# Side-chain choices in a minibinder for a Campylobacter cache domain

Target, a cache domain-containing protein from Campylobacter hyointestinalis: MQEWLENKKTSLKFISLLVSNFDHTKEQNTIQDILIRSQQIANFSSTYVGYENNTMLSSRLFQSPKDYAPTQRPWYINTVLQNGIYITKPYLDVGLKIQVISICQSIKRENELQGVICGVISFESIKK

Starting design, a 65-residue minibinder: DDDLNFSDFMGWKFSSSIRSKLRRVKKILENARRYARRKGNKELLKFFDEMYEYAVKILEELDNQ

Structure prediction before any mutation:
């Protein structure tokens, strides 16, 4: 189980590196595809990213609340302060209707923060 | 002393050139696959193998535009 979590963290770090290659103001479709494919390859329940300009992208077709501001959310702020992988407390995912956690990593390009990417992990995938 | 460290690449000169991105991603993944293989970490090796196929494909498609 501990190795399993470390693998998720390592996968997320690589996904963050891959996503950092793309401009979130001009290449959102490519970033969206990466979120979808990485969710499948790494077996996350979903993947999502919030950017410094408050753009929000997700591997799942959820509509954010109007005027949702990722940069003001605890998952974003805590990840930036953590300077590493941030892990949320368990919460109920509205779309999945199950208890989950998110693991989160900053996205940087040329040492400049672009945003925060997260992978959602369900407790059902953990119970083994 | 771990050979697999992505932080050295997070701030480094990610060129805007698609060819440079492809070269860098290939090198990172080659090192990552070797690391996972050496550690006997089958789950992580599978992840890096699948990400290699995908990342190379998308960057090559962009390079051909």
């Amino acid at each position: 189980m501990q190795e399993w979590l470390e693998n998720k963290k390592t996968s997320l770090k690589f996904i963050s590196l891959l996503v950092s290659n793309f401009d979130h103001t001009k290449e959102q479709n490519t970033i969206q595809d990466i979120l979808i494919r990485s969710q499948q390859i790494a077996n996350f329940s979903s993947t999502y990213v919030g950017y410094e300009n408050n753009t929000m992208l997700s591997s799942r077709l959820f509509q954010s609340p109007k005027d949702y501001a990722p940069t003001q959310r605890p998952w974003y702020i805590n990840t930036v302060l953590q300077n590493g992988i941030y892990i949320t407390k368990p919460y109920l995912d509205v779309g999945l209707k199950i208890q989950v956690i998110s693991i989160c990593q900053s996205i940087k390009r040329e040492n400049e923060l672009q945003g925060v990417i997260c992978g959602v992990i369900s407790f059902e995938s953990i119970k083994k | 002393d771990d050979d697999l460290n992505f932080s050295d690449f997070m701030g480094w000169k990610f060129s805007s050139s698609i060819r440079s991105k492809l070269r860098r991603v290939k090198k990172i993944l080659e090192n990552a696959r070797r690391y996972a293989r050496r550690k006997g970490n089958k789950e992580l090796l599978k992840f890096f193998d699948e990400m290699y196929e995908y990342a190379v494909k998308i960057l090559e498609e962009l390079d051909n535009q």

The target site is mostly helical. Hydrophobic Phe14, Leu17, Leu18, Ile34 and Ile41 lie among polar residues such as Thr10, Lys13, Asn21 and Glu27, with strand and loop residues nearby. All structures and binding outcomes here are computed, and none has been tested experimentally.

Each step makes substitutions in the baseline, the best binder so far, initially the starting design.

## Step 1

Does Phe6Lys with Leu62Glu affect how the binder binds?

Result: It seems to: predicted binding weakens greatly. Binder Phe6, in helix 1, packs against target Lys13 and Phe14, while Leu62, in helix 3, meets target Phe22. Neither charged replacement holds a contact, probably because these surfaces favor nonpolar partners.

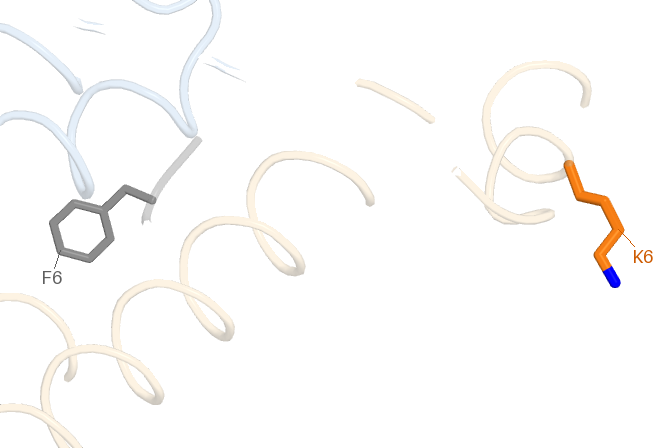
Phe6Lys, with the old binder laid onto the new pose, has the old side chain gray, the new orange and no target residue (otherwise blue) close enough to draw. These views use one predicted model apiece and draw its polar contacts as dashes; the discussion ignores those that don't recur across predictions.

## Step 2

Do Phe6His and Met51Gln do anything to binding?

Result: Yes, they sharply weaken predicted binding. The binder can no longer be placed reliably. Its Met51, in helix 3, normally covers target Phe14 and Ile41, so making both positions more polar plausibly undermines hydrophobic packing.

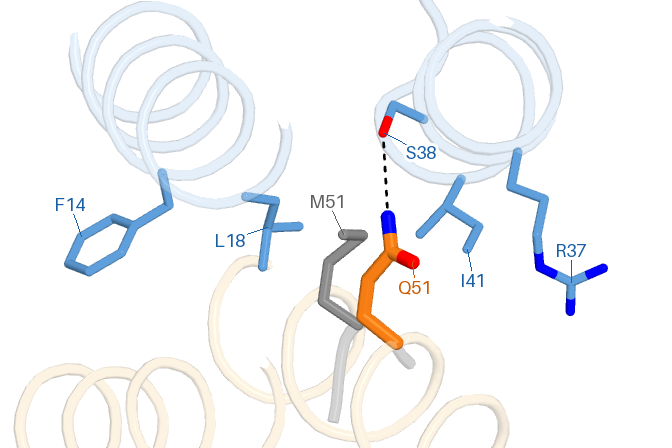
Met51Gln is shown with target Phe14, Leu18, Arg37, Ser38 and Ile41.

## Step 3

Does Phe6Ile retain, exceed or fall short of baseline binding?

Result: It is predicted to fall short. Isoleucine still reaches target Lys13 and Phe14, but contacts rearrange elsewhere, and binder Lys21 loses its hydrogen bond to the target Asn21 backbone. Hydrophobicity alone seems insufficient at position 6, where phenylalanine's broad ring may fit better.

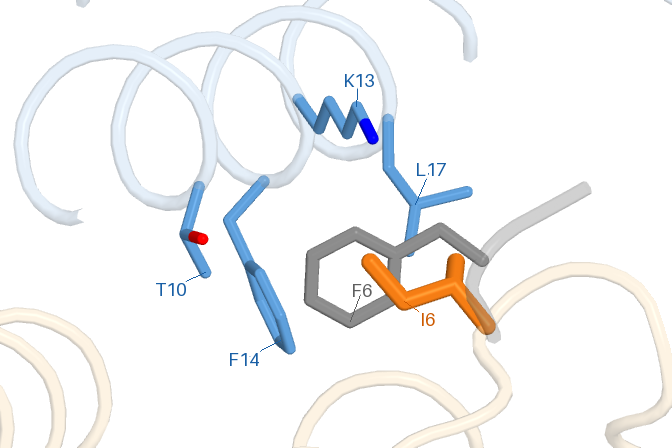
Phe6Ile is shown with target Thr10, Lys13, Phe14 and Leu17.

## Step 4

Is Glu50Leu with Tyr54Phe a gain, a loss or neutral?

Result: A predicted loss. In binder helix 3, Leu50 meets target Ile41 as glutamate does. Phe54 keeps tyrosine's packing on target Ile34 and Arg37 but, lacking a hydroxyl, drops the hydrogen bonds to Asp33 and Ile34. That may contribute, though neither substitution is tested alone.

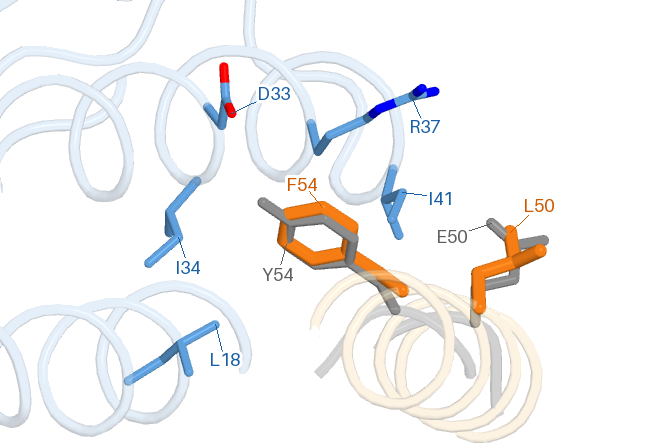
Tyr54Phe and Glu50Leu are shown with target Leu18, Asp33, Ile34, Arg37 and Ile41.

## Step 5

A colleague thinks Leu29Phe with Glu50Leu binds more poorly than the baseline. Do the predictions agree?

Result: Yes, by a wide margin. Binder position 29, in helix 2, still meets target Phe14, and position 50 still meets Ile41. Binder Lys21 stops packing on target Asn21, but this hardly explains so large a drop.

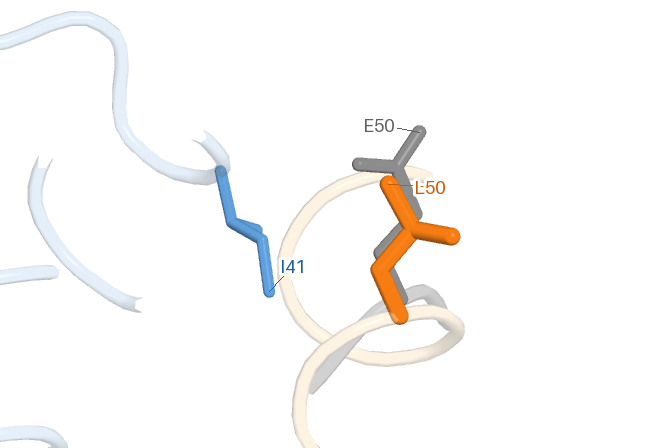
Glu50Leu is shown with target Ile41.

## Step 6

Does Phe48Ser affect how the binder binds?

Result: It seems to: modelled binding weakens. Small, polar serine in helix 3 gives up the ring's contact with target Phe14. The binder shifts, and its Leu29 also leaves that residue, suggesting that Phe48 helps seat the helices.

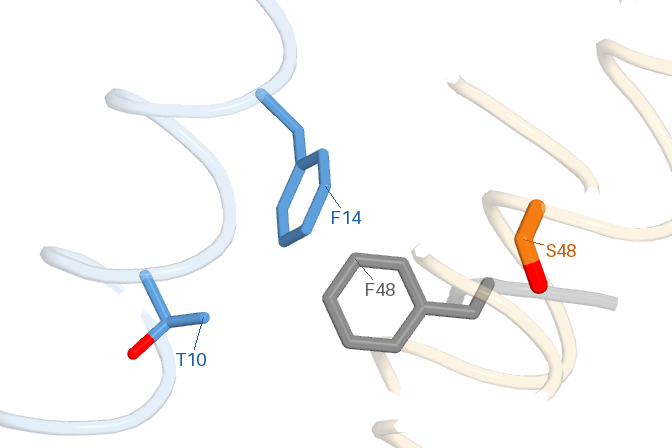
Phe48Ser is shown with target Thr10 and Phe14.

## Step 7

Does Lys39Arg do anything to binding?

Result: Not really, it is predicted to be neutral. This helix 2 position keeps its charge and has no lasting target contact either way. Binder Trp12 gains contacts with target Leu17 and Glu110 without evident benefit. The baseline keeps lysine.

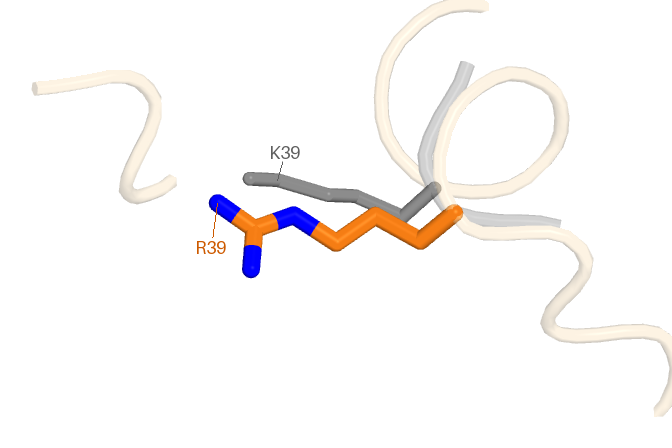
Lys39Arg is shown with no target residue close enough to draw.

## Step 8

Does Leu29Tyr retain, exceed or fall short of baseline binding?

Result: It is predicted to exceed it, and becomes the baseline. Tyrosine only grazes target Phe14, where leucine packs against it. Elsewhere, binder Met10, Phe14 and Arg24 gain hydrogen bonds to target Asn111, Glu110 and Leu17, respectively, while binder Tyr54 loses one to Asp33.

The benefit may therefore be indirect. Phenylalanine here fares badly alongside Glu50Leu, so a general preference for rings is not established.

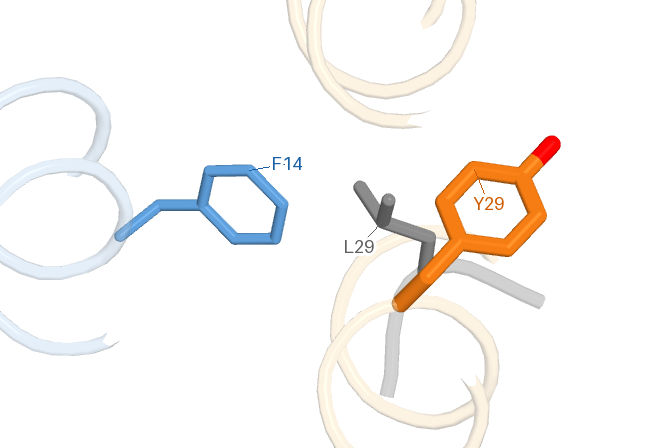
Leu29Tyr is shown with target Phe14.

## Step 9

Is Lys21Arg with Asn41Ala a gain, a loss or neutral?

Result: A predicted gain, and both carry forward. In helix 2, arginine preserves lysine's interactions with target Asn21 and its salt bridge to Glu27. Alanine, in a binder loop, surrenders hydrogen bonds to target Glu3 and Asn7.

Binder Tyr35 now packs on target Thr10, and binder Met51 on Leu18 and Arg37. This packing may outweigh the lost bonds, but neither substitution can be credited alone.

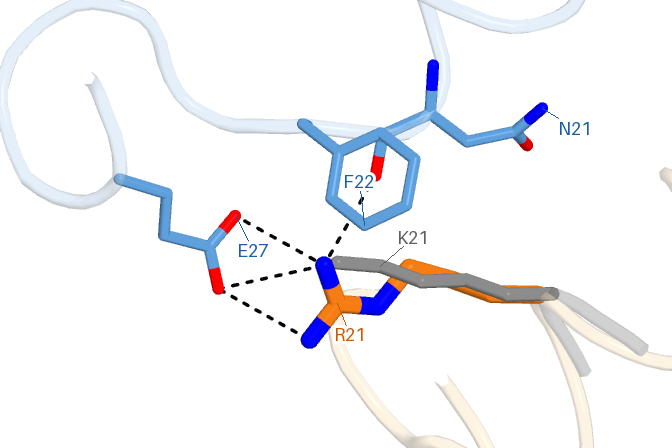
Lys21Arg is shown with target Asn21, Phe22 and Glu27.

## Step 10

A colleague expects Gly11Leu with Tyr54Trp to bind more poorly than the baseline. Do the predictions agree?

Result: Yes. Leucine in helix 1 loses glycine's faint contact with target Glu110 and Asn111. Tryptophan adds target Asp33 to tyrosine's packing partners, but binder Arg24 loses hydrogen bonds to target Leu17 and Ser20. Added bulk at either position may disturb the fit.

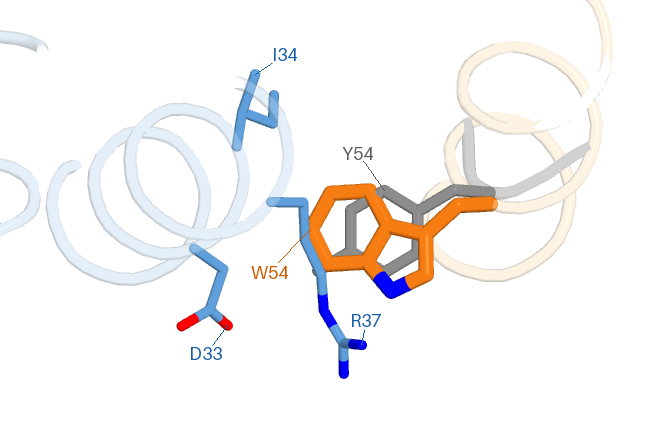
Tyr54Trp is shown with target Asp33, Ile34 and Arg37.

## Step 11

Does Phe47Met with Glu50Gly affect how the binder binds?

Result: It doesn't appear to: predicted binding is comparable, and the baseline stays. In helix 3, methionine keeps phenylalanine's contacts with target Ser11, Phe14, Ile41 and Ala42 but misses Ile15. Glycine only brushes target Ile41. Flexible, nonpolar methionine apparently covers enough of this patch.

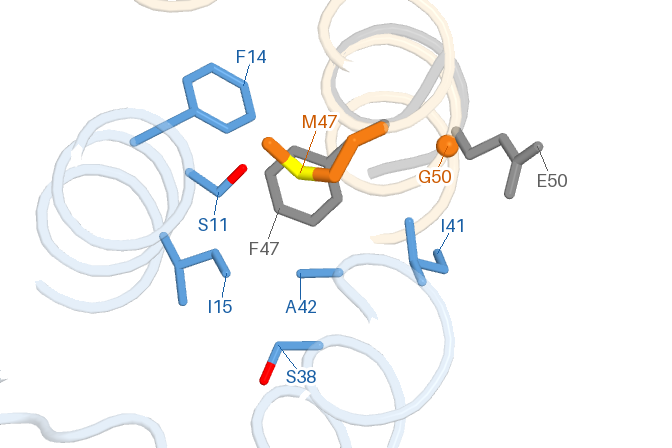
Phe47Met and Glu50Gly are shown with target Ser11, Phe14, Ile15, Ser38, Ile41 and Ala42.

## Step 12

Do Leu4Phe and Leu62Met do anything to binding?

Result: Yes, they strengthen predicted binding, and both join the baseline. Binder Leu4, in the N-terminal loop, only grazes target Thr10, whereas phenylalanine lies against Thr10, Lys13, Phe14 and Leu17. Binder Leu62 has no stable contact in the preceding baseline, but methionine reaches target Phe22 and Glu27.

Binder Asp3 also gains a hydrogen bond to target Thr10 and a salt bridge to Lys13. Greater reach at either end could explain the improvement.

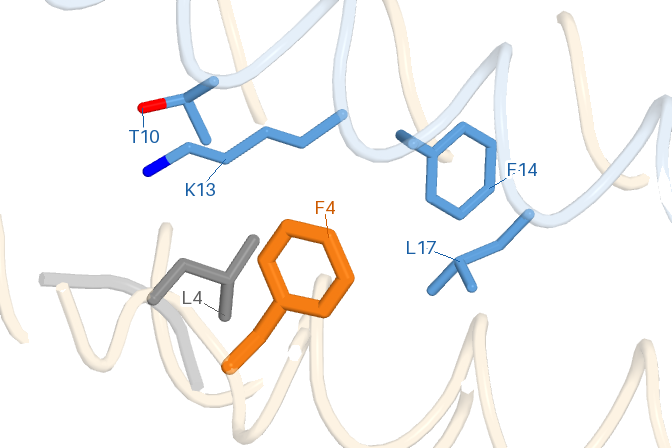
Leu4Phe is shown with target Thr10, Lys13, Phe14 and Leu17.

## Step 13

Does Trp12Tyr with Met51Val retain, exceed or fall short of baseline binding?

Result: It is predicted to fall short. Either ring at binder loop position 12 only skims target Glu110. Valine keeps target Phe14 and Ile41 but loses Leu18, Arg37 and Ser38, probably because it is shorter. Binder Asp3 also loses its polar links.

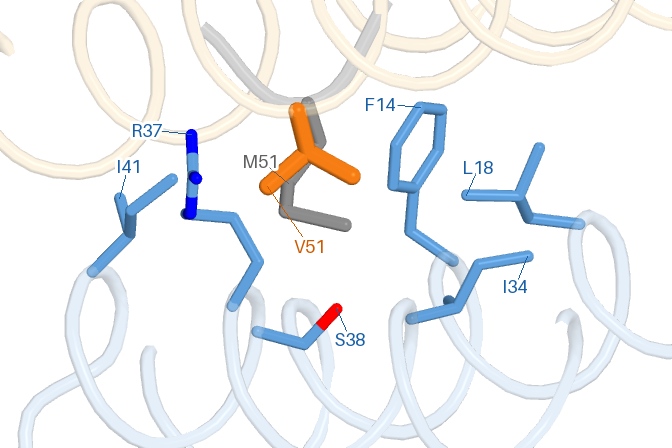
Met51Val is shown with target Phe14, Leu18, Ile34, Arg37, Ser38 and Ile41.

## Step 14

Is Trp12Phe a gain, a loss or neutral?

Result: A predicted loss. Both rings make little contact with target Glu110, yet binder Asp3 loses its hydrogen bond to target Thr10. Tryptophan may support the binder's own shape better than smaller rings do, though the contacts cannot establish this.

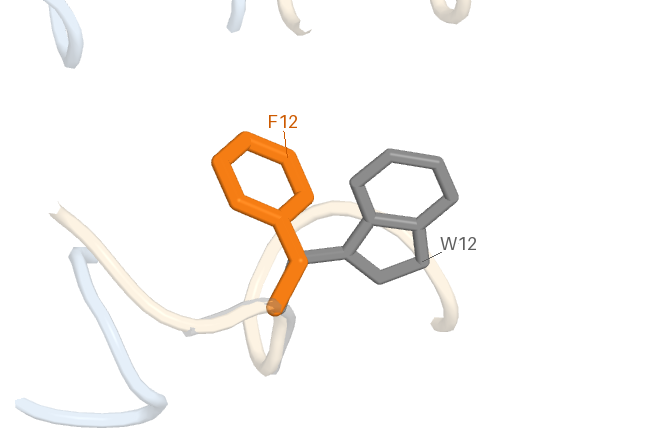
Trp12Phe is shown with no target residue close enough to draw.

## Step 15

A colleague suspects Phe14Met with Arg21His binds more poorly than the baseline. Do the predictions agree?

Result: Yes. In the binder loop, methionine retains target Arg109 and a backbone hydrogen bond to Glu110, but stops packing on Asn21 and Glu110. Histidine, shorter and usually uncharged, still bonds to target Asn21 but loses the Glu27 salt bridge. Either loss could matter, as could binder Asp3's broken links.

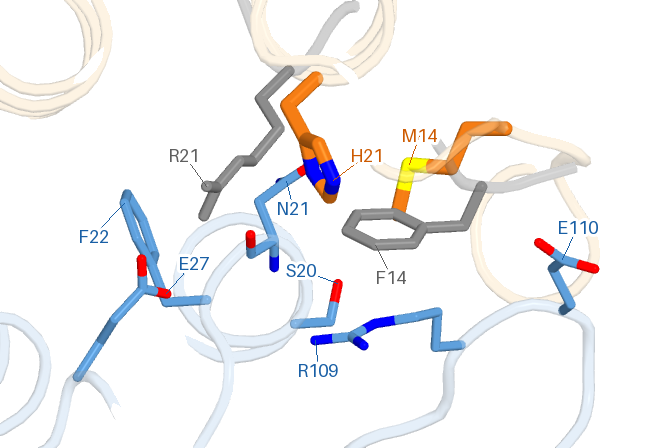
Phe14Met and Arg21His are shown with target Ser20, Asn21, Phe22, Glu27, Arg109 and Glu110.

## Step 16

Does Lys13Glu with Arg24Ser affect how the binder binds?

Result: It seems to: computed binding weakens. Binder loop position 13 stays marginally in contact with target Glu110, but now carries a like charge that may repel it. Short Ser24 keeps a hydrogen bond to target Asn21 but loses Ser20. Binder Asp3 and Phe4 also shed contacts.

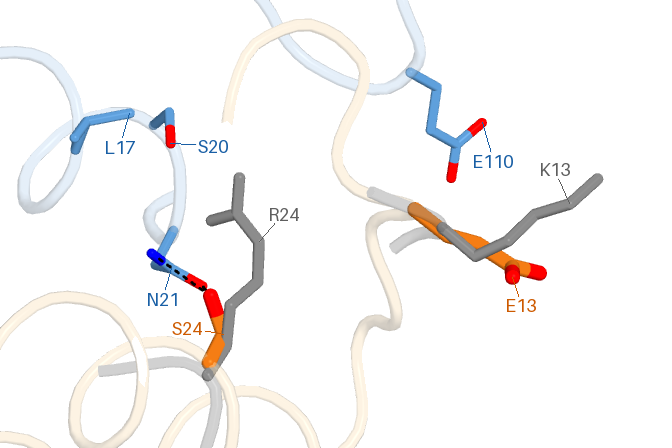
Arg24Ser and Lys13Glu are shown with target Leu17, Ser20, Asn21 and Glu110.

## Step 17

Do Arg24Tyr and Phe47Met do anything to binding?

Result: Yes, they weaken predicted binding. Tyrosine keeps a hydrogen bond to target Ser20 but only packs against Asn21, and methionine again misses target Ile15. Phe47Met is tolerated in step 11, which points tentatively to position 24, although the baseline and accompanying substitution differ.

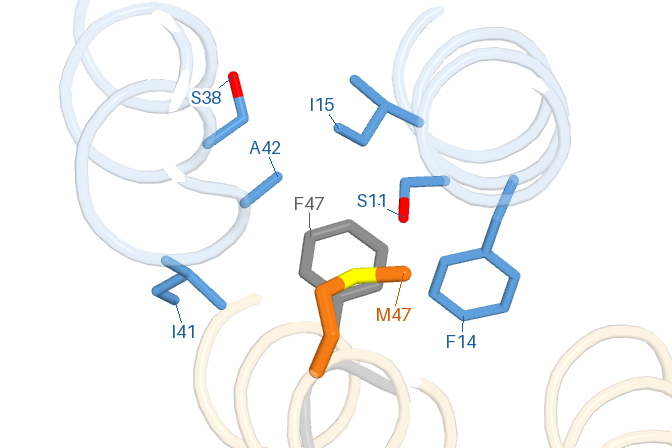
Phe47Met is shown with target Ser11, Phe14, Ile15, Ser38, Ile41 and Ala42.

## Step 18

Does Phe6Lys with Arg21Asp retain, exceed or fall short of baseline binding?

Result: It is predicted to fall far short, with no dependable binding arrangement. The variant removes a ring resting on target Lys13, Leu17 and Gln105, and arginine's salt bridge partner for target Glu27. Like charges near target Lys13 and Glu27 could both contribute.

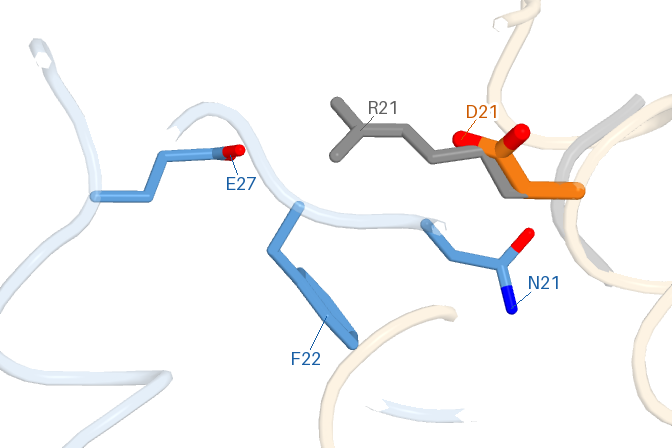
Arg21Asp is shown with target Asn21, Phe22 and Glu27.

## The final design

The overall best comes from step 12 and carries Leu4Phe, Lys21Arg, Leu29Tyr, Asn41Ala and Leu62Met. Its interface is confidently modelled, and its predicted binding far exceeds the start's.

Final sequence: DDDFNFSDFMGWKFSSSIRSRLRRVKKIYENARRYARRKGAKELLKFFDEMYEYAVKILEEMDNQ

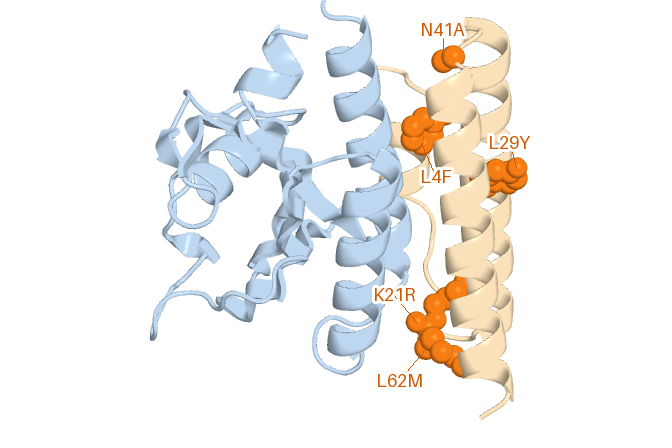
The final complex has the target pale blue, the binder pale orange and side chains differing from the start as orange spheres.

## What this target wants

The predictions favor broad nonpolar coverage around target Phe14, Leu17, Leu18 and Ile41. The binder supplies phenylalanines at 4, 6 and 48, a large hydrophobic residue at 47 and a long methionine at 51. Binder Tyr54 covers target Ile34 and Arg37, and Met62 reaches target Phe22.

At the polar margins, they favor long, positive binder side chains at 21 and 24, facing target Ser20, Asn21 and Glu27, with binder Asp3 near target Lys13. Binder Phe14 packs against the target's Arg109 and Glu110, while Tyr29 and Trp12 seem to help indirectly.

The predictions disfavor polar or shorter replacements in the hydrophobic patch, smaller rings at binder position 12, and like charges facing each other. Many of these preferences rest on paired substitutions, so the single-substitution evidence at binder positions 6, 12, 29 and 48 is the firmest.